Engineer: The target is a DUF3108 domain-containing protein from Hyphomicrobiales: MKKLIALTLLAAGLAGPVSAEPMNGKELSGFMSSNGKSMRFSAGSVASFSGGKVTMKHQGSAALTGTYSVSSKGVVTMKLSDGSQHAFRVEKEKKSGSYPYELTYTKGPYRGRSFTFK

The starting binder is a nanobody: QVQLVESGGGSVQAGGSLRLSCAASGSTISKYDMAWFRQAPGKGREGVAVIVSGAYYADAVKGRFTISQDNAKNTLYLQMNSLKPEDTAMYYCAAADKDYPFFMLLRPSNYAYWGQGTQVTVSS

Predicted complex (target, then binder):
């Protein structure tokens, strides 16, 4: 007769919401080729990422252009026409809302700032 | 709405120094990205320096000018050293709202609030 050993299952209940995570390199590369072509920010700015080229517009301002690349570590790096250099990560917000994505700068003049977009 | 008033301009010989001040009222300068611009006679307004997460400078002034701000005094500063005749211009304090995700740091059209300017004249 084989005795079934009842394993006591320790349930570690996490009651809070799961925090959003930045996209990894594969996720971000796929996102940039499909969703990056039209990033619409909550303040009304628009960015387009396609074929290694970026164009950024905000109402009342001239377009800002540049180049970008996506690293295997999930970082977008940009060099813009004003000579500035930037890097950011993207995460999908877990909360319902009109702007489900968040861009967070990790290098450049906006380092540490976050902006939501759709 | 923030109001900006520049002071500290004047005449100085080449190689000299000046310190410009920009007193703000009506709002706290920590809410904005603060910048200095300048305009020489017959030329367009050009960016000099801006504070965002750090200080950024036009190439023509890098190493000679230092932008700083004192949030307690609600005042922006521009320390100008090793002045040259080509630094002669009207100098303007400017402020931009921080809600833009991509911002051309030294482009005048990105700044919503402006002072009336202070004249700097550098003689040879």
């Amino acid at each position: 007769m084989k005795k079934l050993i009842a394993l006591t299952l320790l349930a570690a209940g996490l009651a809070g919401p799961v925090s959003a995570e930045p996209m990894n390199g594969k996720e971000l590369s796929g996102f940039m080729s499909s969703n990056g072509k039209s990033m619409r920010f909550s303040a009304g700015s628009v960015a387009s990422f396609s074929g290694g080229k970026v164009t950024m517009k905000h109402q009342g301002s001239a377009a800002l252009t540049g180049t970008y690349s996506v690293s295997s570590k999930g970082v977008v790096t940009m060099k813009l026409s004003d000579g500035s250099q930037h890097a950011f990560r993207v995460e999908k917000e877990k909360k319902s809302g009109s702007y489900p994505y968040e861009l967070t700068y990790t290098k450049g003049p906006y380092r540490g700032r976050s902006f939501t977009f759709k | 709405q923030v109001q900006l008033v520049e002071s500290g301009g004047g005449s100085v010989q080449a190689g000299g120094s000046l310190r410009l001040s920009c007193a703000a009222s009506g709002s706290t300068i920590s809410k904005y990205d603060m910048a200095w611009f300048r305009q020489a006679p017959g030329k367009g307004r050009e960016g000099v320096a801006v504070i965002v997460s750090g200080a950024y400078y036009a190439d023509a002034v890098k190493g000679r000018f230092t932008i700083s701000q004192d949030n307690a005094k609600n005042t922006l500063y521009l320390q100008m050293n090793s002045l040259k005749p080509e630094d002669t211009a009207m100098y303007y304090c400017a402020a931009a709202d921080k809600d833009y995700p991509f911002f051309m740091l030294l482009r005048p059209s990105n700044y919503a609030y402006w002072g009336q300017g202070t004249q700097v004249t550098v003689s040879s």

How does it sit?

Analyst: All structures and binding effects here are computed predictions, not laboratory measurements. Numbering is sequential along each chain, not by an antibody scheme.

The binder's CDR3 loop supplies most of the interface. Its P101 and F102 lie on the target's strands around F41, and its Y100 rests against target H58. CDR2 meets the target loop at P109, while D33 in CDR1 forms a salt bridge with target R113.

Engineer: Are binder mutations Y100->R and F103->N expected to increase affinity?

Analyst: Yes, an increase is expected, making this the incumbent, the design that trials build on. R100 keeps the contact with target H58 and adds a hydrogen bond to S61, while N103 still touches target Y110. Polar side chains may suit these spots, but neither mutation can be credited alone.

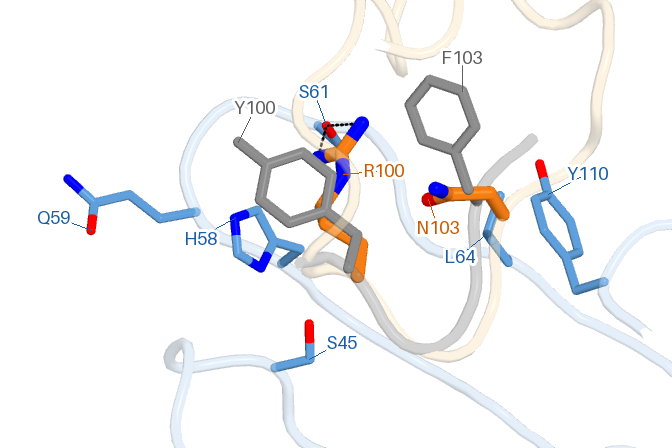
Y100->R and F103->N near target H58, S61 and Y110, with old side chains gray, new ones orange and target residues blue. Each close-up shows one of several predicted models, with close polar atoms joined by dashes; the discussion ignores those that don't recur across predictions.

Engineer: Describe the change in predicted affinity from V52->I and L105->P.

Analyst: Predicted affinity rises, and both are carried forward. Both positions still lie against target P109 and Y110, and P105 also reaches target S84. Binder M104 picks up target S81, though the bond to target S61 goes. Isoleucine may fill space better, and proline may stiffen CDR3.

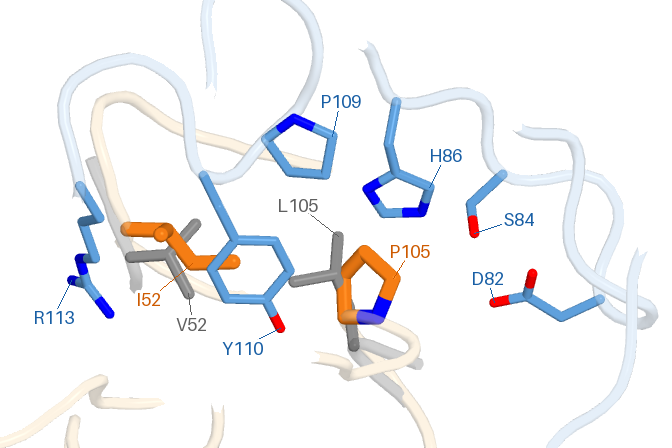
V52->I and L105->P beside target S84, P109 and Y110.

Engineer: After D33->E and F102->Y, does binding go down?

Analyst: Yes, predicted binding drops sharply, with no reliable placement of the binder. In the incumbent, D33 pairs with target R113, and F102 sits among hydrophobic target residues including F41, M56, M78 and L103. Burying a hydroxyl there could be costly, though the longer acid may also contribute.

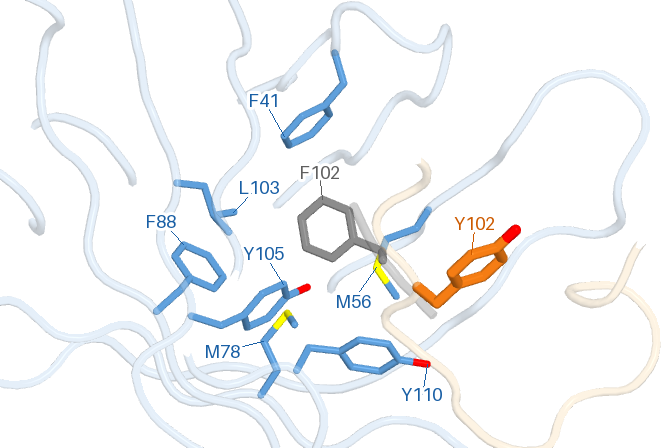
F102->Y laid onto the incumbent's pose, among target F41, M56, M78 and L103.

Engineer: Do R100->K and F102->Y make the association less stable?

Analyst: Yes, it is predicted to be far less stable, and the pose is uncertain. Lysine preserves the charge that lay beside target H58, so suspicion falls on the recurring tyrosine, although it is not isolated.

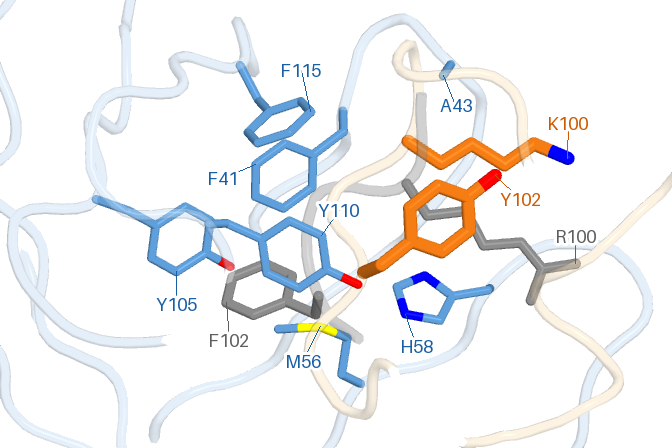
R100->K and F102->Y with target F41, M56 and H58.

Engineer: Should R100->Y and R107->H increase affinity?

Analyst: No, a decrease is expected. Tyrosine touches target H58 as arginine does. However, R107 hydrogen-bonds to the target's A62 backbone and leans on its L64, whereas H107 makes no lasting contact, perhaps for lack of reach.

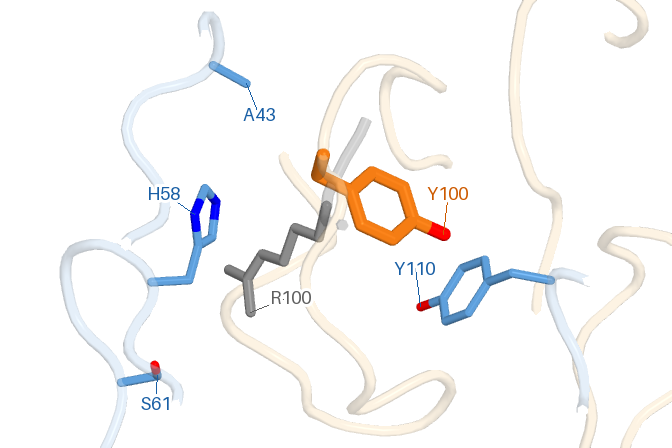
R100->Y near target A43, H58 and S61.

Engineer: How does predicted affinity change with P101->R and F102->H?

Analyst: Predicted affinity falls steeply, and no dependable pose emerges. The incumbent's P101 lies against target F41, S45 and F115, its backbone bonded to target Y105. Putting polar groups at both this position and its neighbor probably mismatches a largely hydrophobic surface.

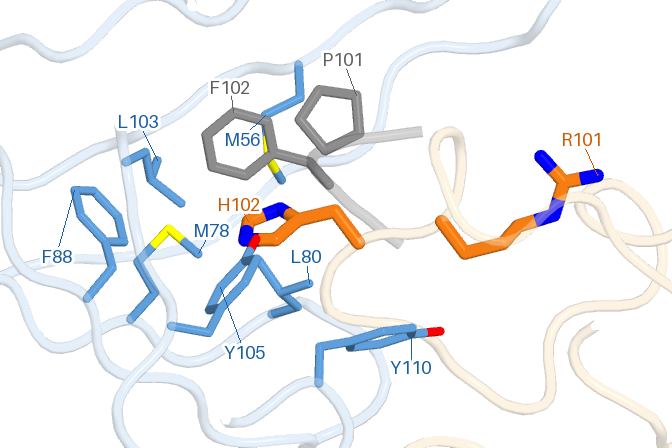
P101->R and F102->H laid onto the incumbent's pose, near target M56, M78 and Y105.

Engineer: With R100->L and R107->K, does binding weaken?

Analyst: Yes, modelled binding weakens greatly, and the binder cannot be placed with confidence. The arginines contact target H58, A62 and L64. Leucine removes a charge and lysine offers fewer hydrogen bonds, but without a trustworthy pose the cause stays open.

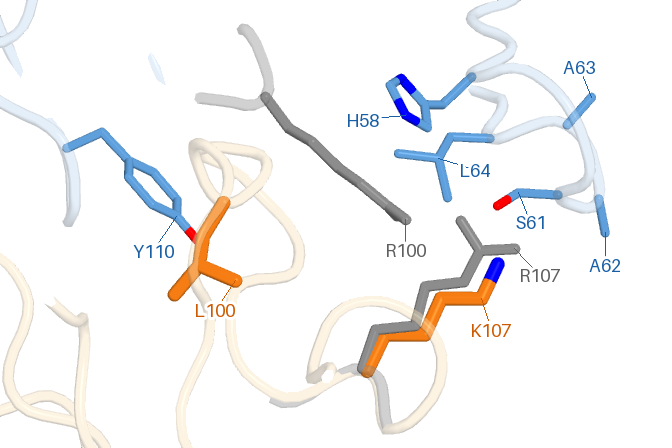
R100->L and R107->K laid onto the incumbent's pose, by target H58, A62 and L64.

Engineer: Do Y56->F and R100->H destabilize the complex?

Analyst: Yes, its computed stability is much lower. Yet F56 still meets target P109, and H100 still meets target H58, so the contacts do not explain the loss.

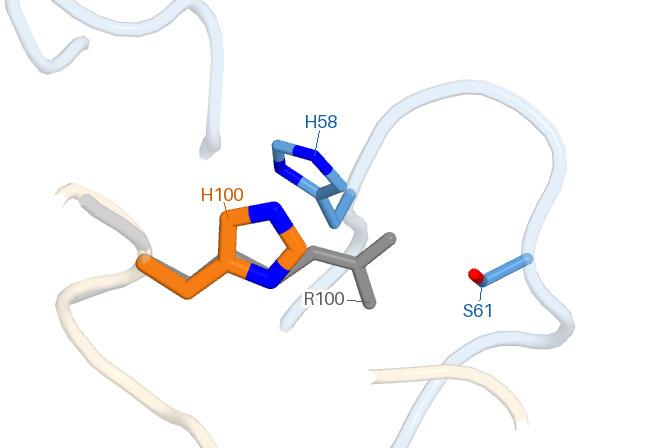
R100->H beside target H58 and S61.

Engineer: Are D99->G and P105->I expected to raise affinity?

Analyst: No, a large decrease is expected. D99 rests on target A43, whereas glycine only grazes it and target F115. I105 retains target P109 and Y110, exchanging the S84 contact for a backbone hydrogen bond to target D82. Adding glycine while removing proline may leave CDR3 too flexible.

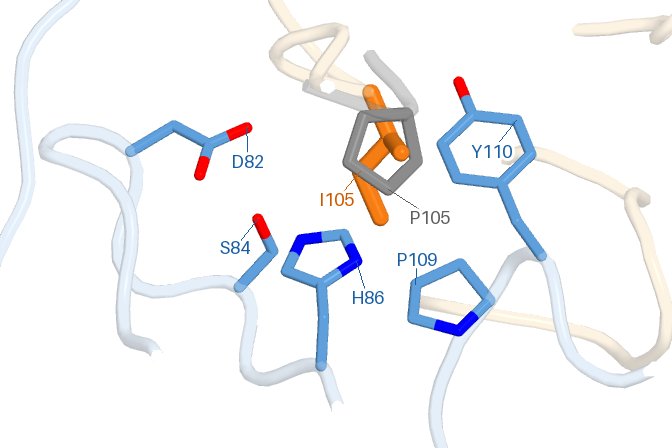
P105->I among target D82, S84, P109 and Y110.

Engineer: Describe the predicted effect of I52->V and M104->S.

Analyst: Predicted affinity falls a long way. V52 keeps the same partners. M104 spreads across target L64, L80, S81 and D82, while serine only touches L64 and hydrogen-bonds to D82. Lost packing plausibly outweighs that bond and the restored one between binder R100 and target S61.

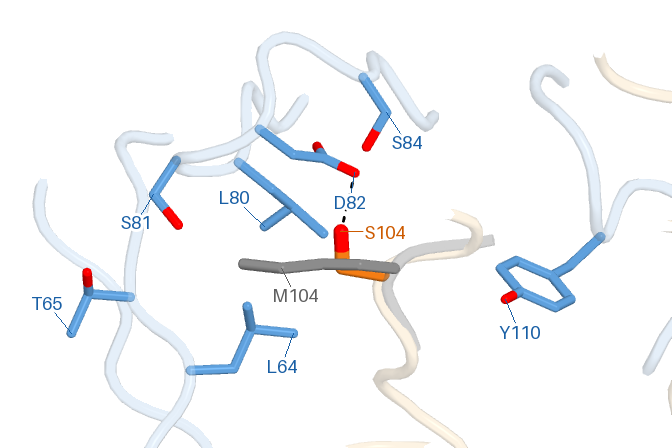
M104->S near target L64, L80, S81 and D82.

Engineer: After S53->Q and N103->Q, does binding go down?

Analyst: No, predicted binding goes up substantially, and this becomes the incumbent. Q53 gives up serine's bonds to target P109, keeps one to the R111 backbone and settles against Y110. Q103 leaves target Y110 to hydrogen-bond with target H58.

Binder F102 also trades target F49 for H86 and takes over binder P101's backbone bond to target Y105, while binder M104 trades target L64 for G83. The longer amides may let the loops seat better, though their contributions cannot be separated.

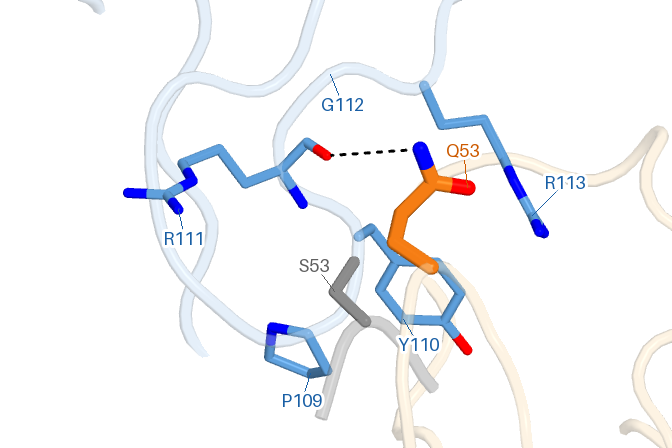
S53->Q beside target P109, Y110 and R111.

Engineer: Do F102->L and Q103->E make the association less stable?

Analyst: Yes, far less stable in the prediction. The binder shifts, neither new residue holds a steady contact, and its Q53, D99 and M104 lose packing too. Leucine may underfill phenylalanine's pocket, and glutamate may be a poor substitute for the neutral amide at target H58.

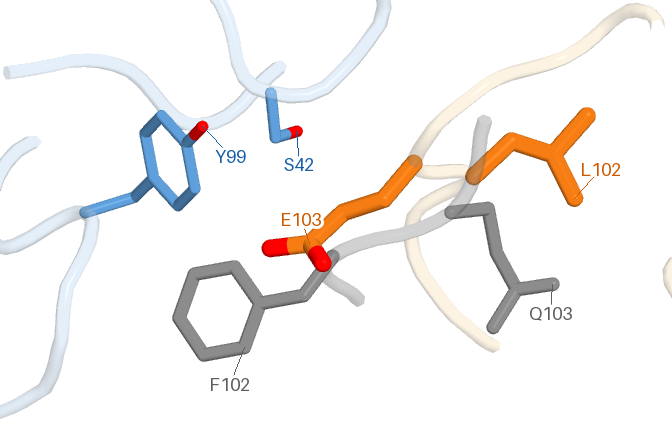
F102->L and Q103->E with target S42 and Y99, the old binder laid onto the new pose.

Engineer: Should R100->V and Q103->W increase affinity?

Analyst: No, a large decrease is expected, with no credible pose. In the incumbent, R100 hydrogen-bonds to the target's Q59 backbone and Q103 to its H58. Valine's side chain cannot form such bonds, and tryptophan may be too bulky.

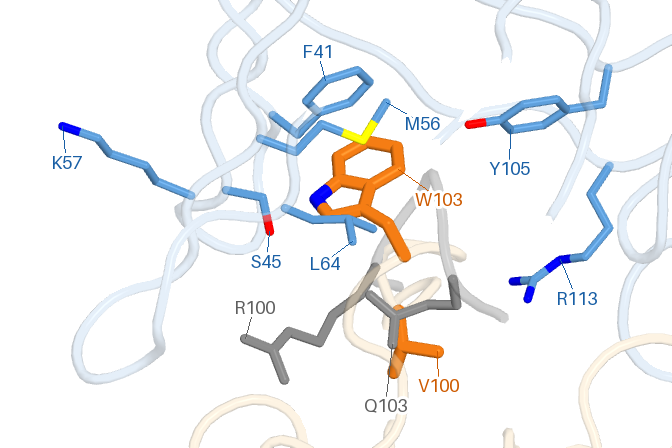
R100->V and Q103->W with target F41, M56 and Y105.

Engineer: What happens to predicted affinity with Q53->E and P105->T?

Analyst: Predicted affinity falls. E53 loses the bond to target R111 but gains a salt bridge with R113 and a backbone bond with P109, and T105 keeps proline's partners. Those contacts do not explain the decline. Losing proline's rigidity or stripping water from the acid might.

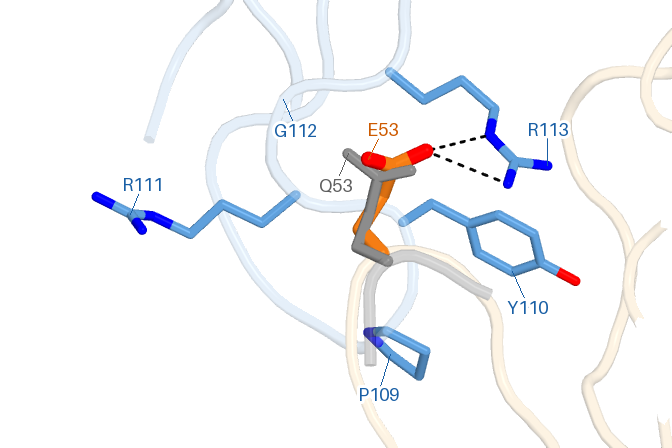
Q53->E near target P109, R111 and R113.

Engineer: After R100->Y and R107->K, does binding drop?

Analyst: No, predicted binding stays about level, and the incumbent is retained. Y100 leaves target H58 and Q59 for A43, which binder D99 no longer touches. K107 preserves the salt bridge that R107 now makes with target D82, suggesting either positive side chain can serve in this pose.

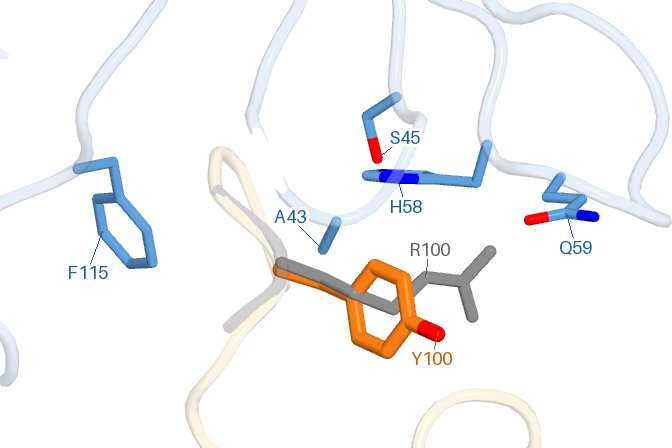
R100->Y among target A43, H58 and Q59.

Engineer: Do Y56->H and P101->V destabilize the association?

Analyst: Yes, predicted stability drops heavily, leaving the binder's position unresolved. Y56 normally covers target P109, and P101 fits against target F41 and F115. Histidine offers less hydrophobic surface, and valine may alter the turn that presents binder F102.

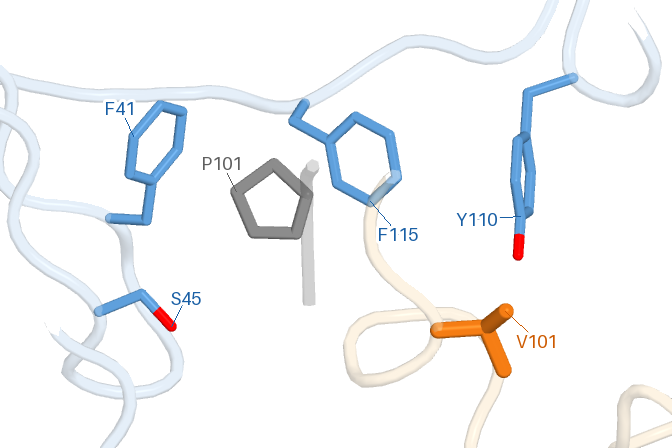
P101->V laid onto the incumbent's pose, beside target F41 and F115.

Engineer: Which design is best overall?

Analyst: The one carrying V52->I, S53->Q, Y100->R, F103->Q and L105->P, which has a confidently modelled interface and far better predicted binding than the start: QVQLVESGGGSVQAGGSLRLSCAASGSTISKYDMAWFRQAPGKGREGVAVIIQGAYYADAVKGRFTISQDNAKNTLYLQMNSLKPEDTAMYYCAAADKDRPFQMPLRPSNYAYWGQGTQVTVSS

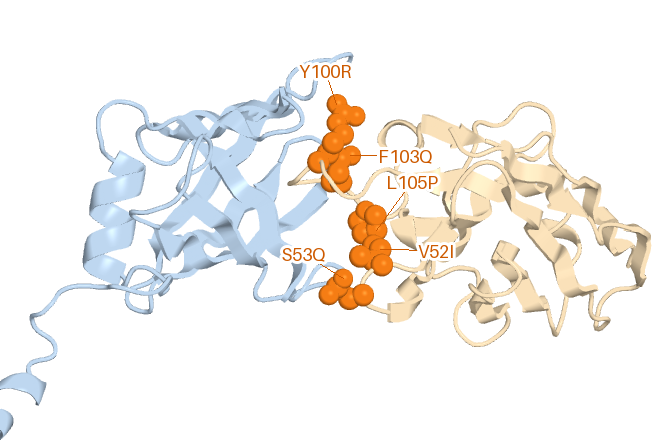
The whole final complex, with the target pale blue, the binder pale orange and side chains differing from the start as orange spheres.

Engineer: What does this target want from a binder?

Analyst: The predictions favor a hydrophobic center, with binder P101 against target F41 and F115, and binder F102 in the pocket lined by target F41, M56, M78, F88 and L103. They also favor binder I52, Y56 and P105 over the target's P109 and Y110 loop, and a long nonpolar side chain at binder position 104.

Around these, they favor neutral glutamines at binder positions 53 and 103, reaching the target's R111 backbone and H58. Binder D33 complements target R113, and a positive residue at binder 107 complements target D82. Arginine suits binder position 100, though tyrosine is comparable alongside K107 once both glutamines are present.

Because mutations come in pairs, individual preferences remain inferences. Still, the predictions argue against replacing binder P101, F102 or P105, shrinking M104, or turning either glutamine into an acid, even where a new salt bridge would form.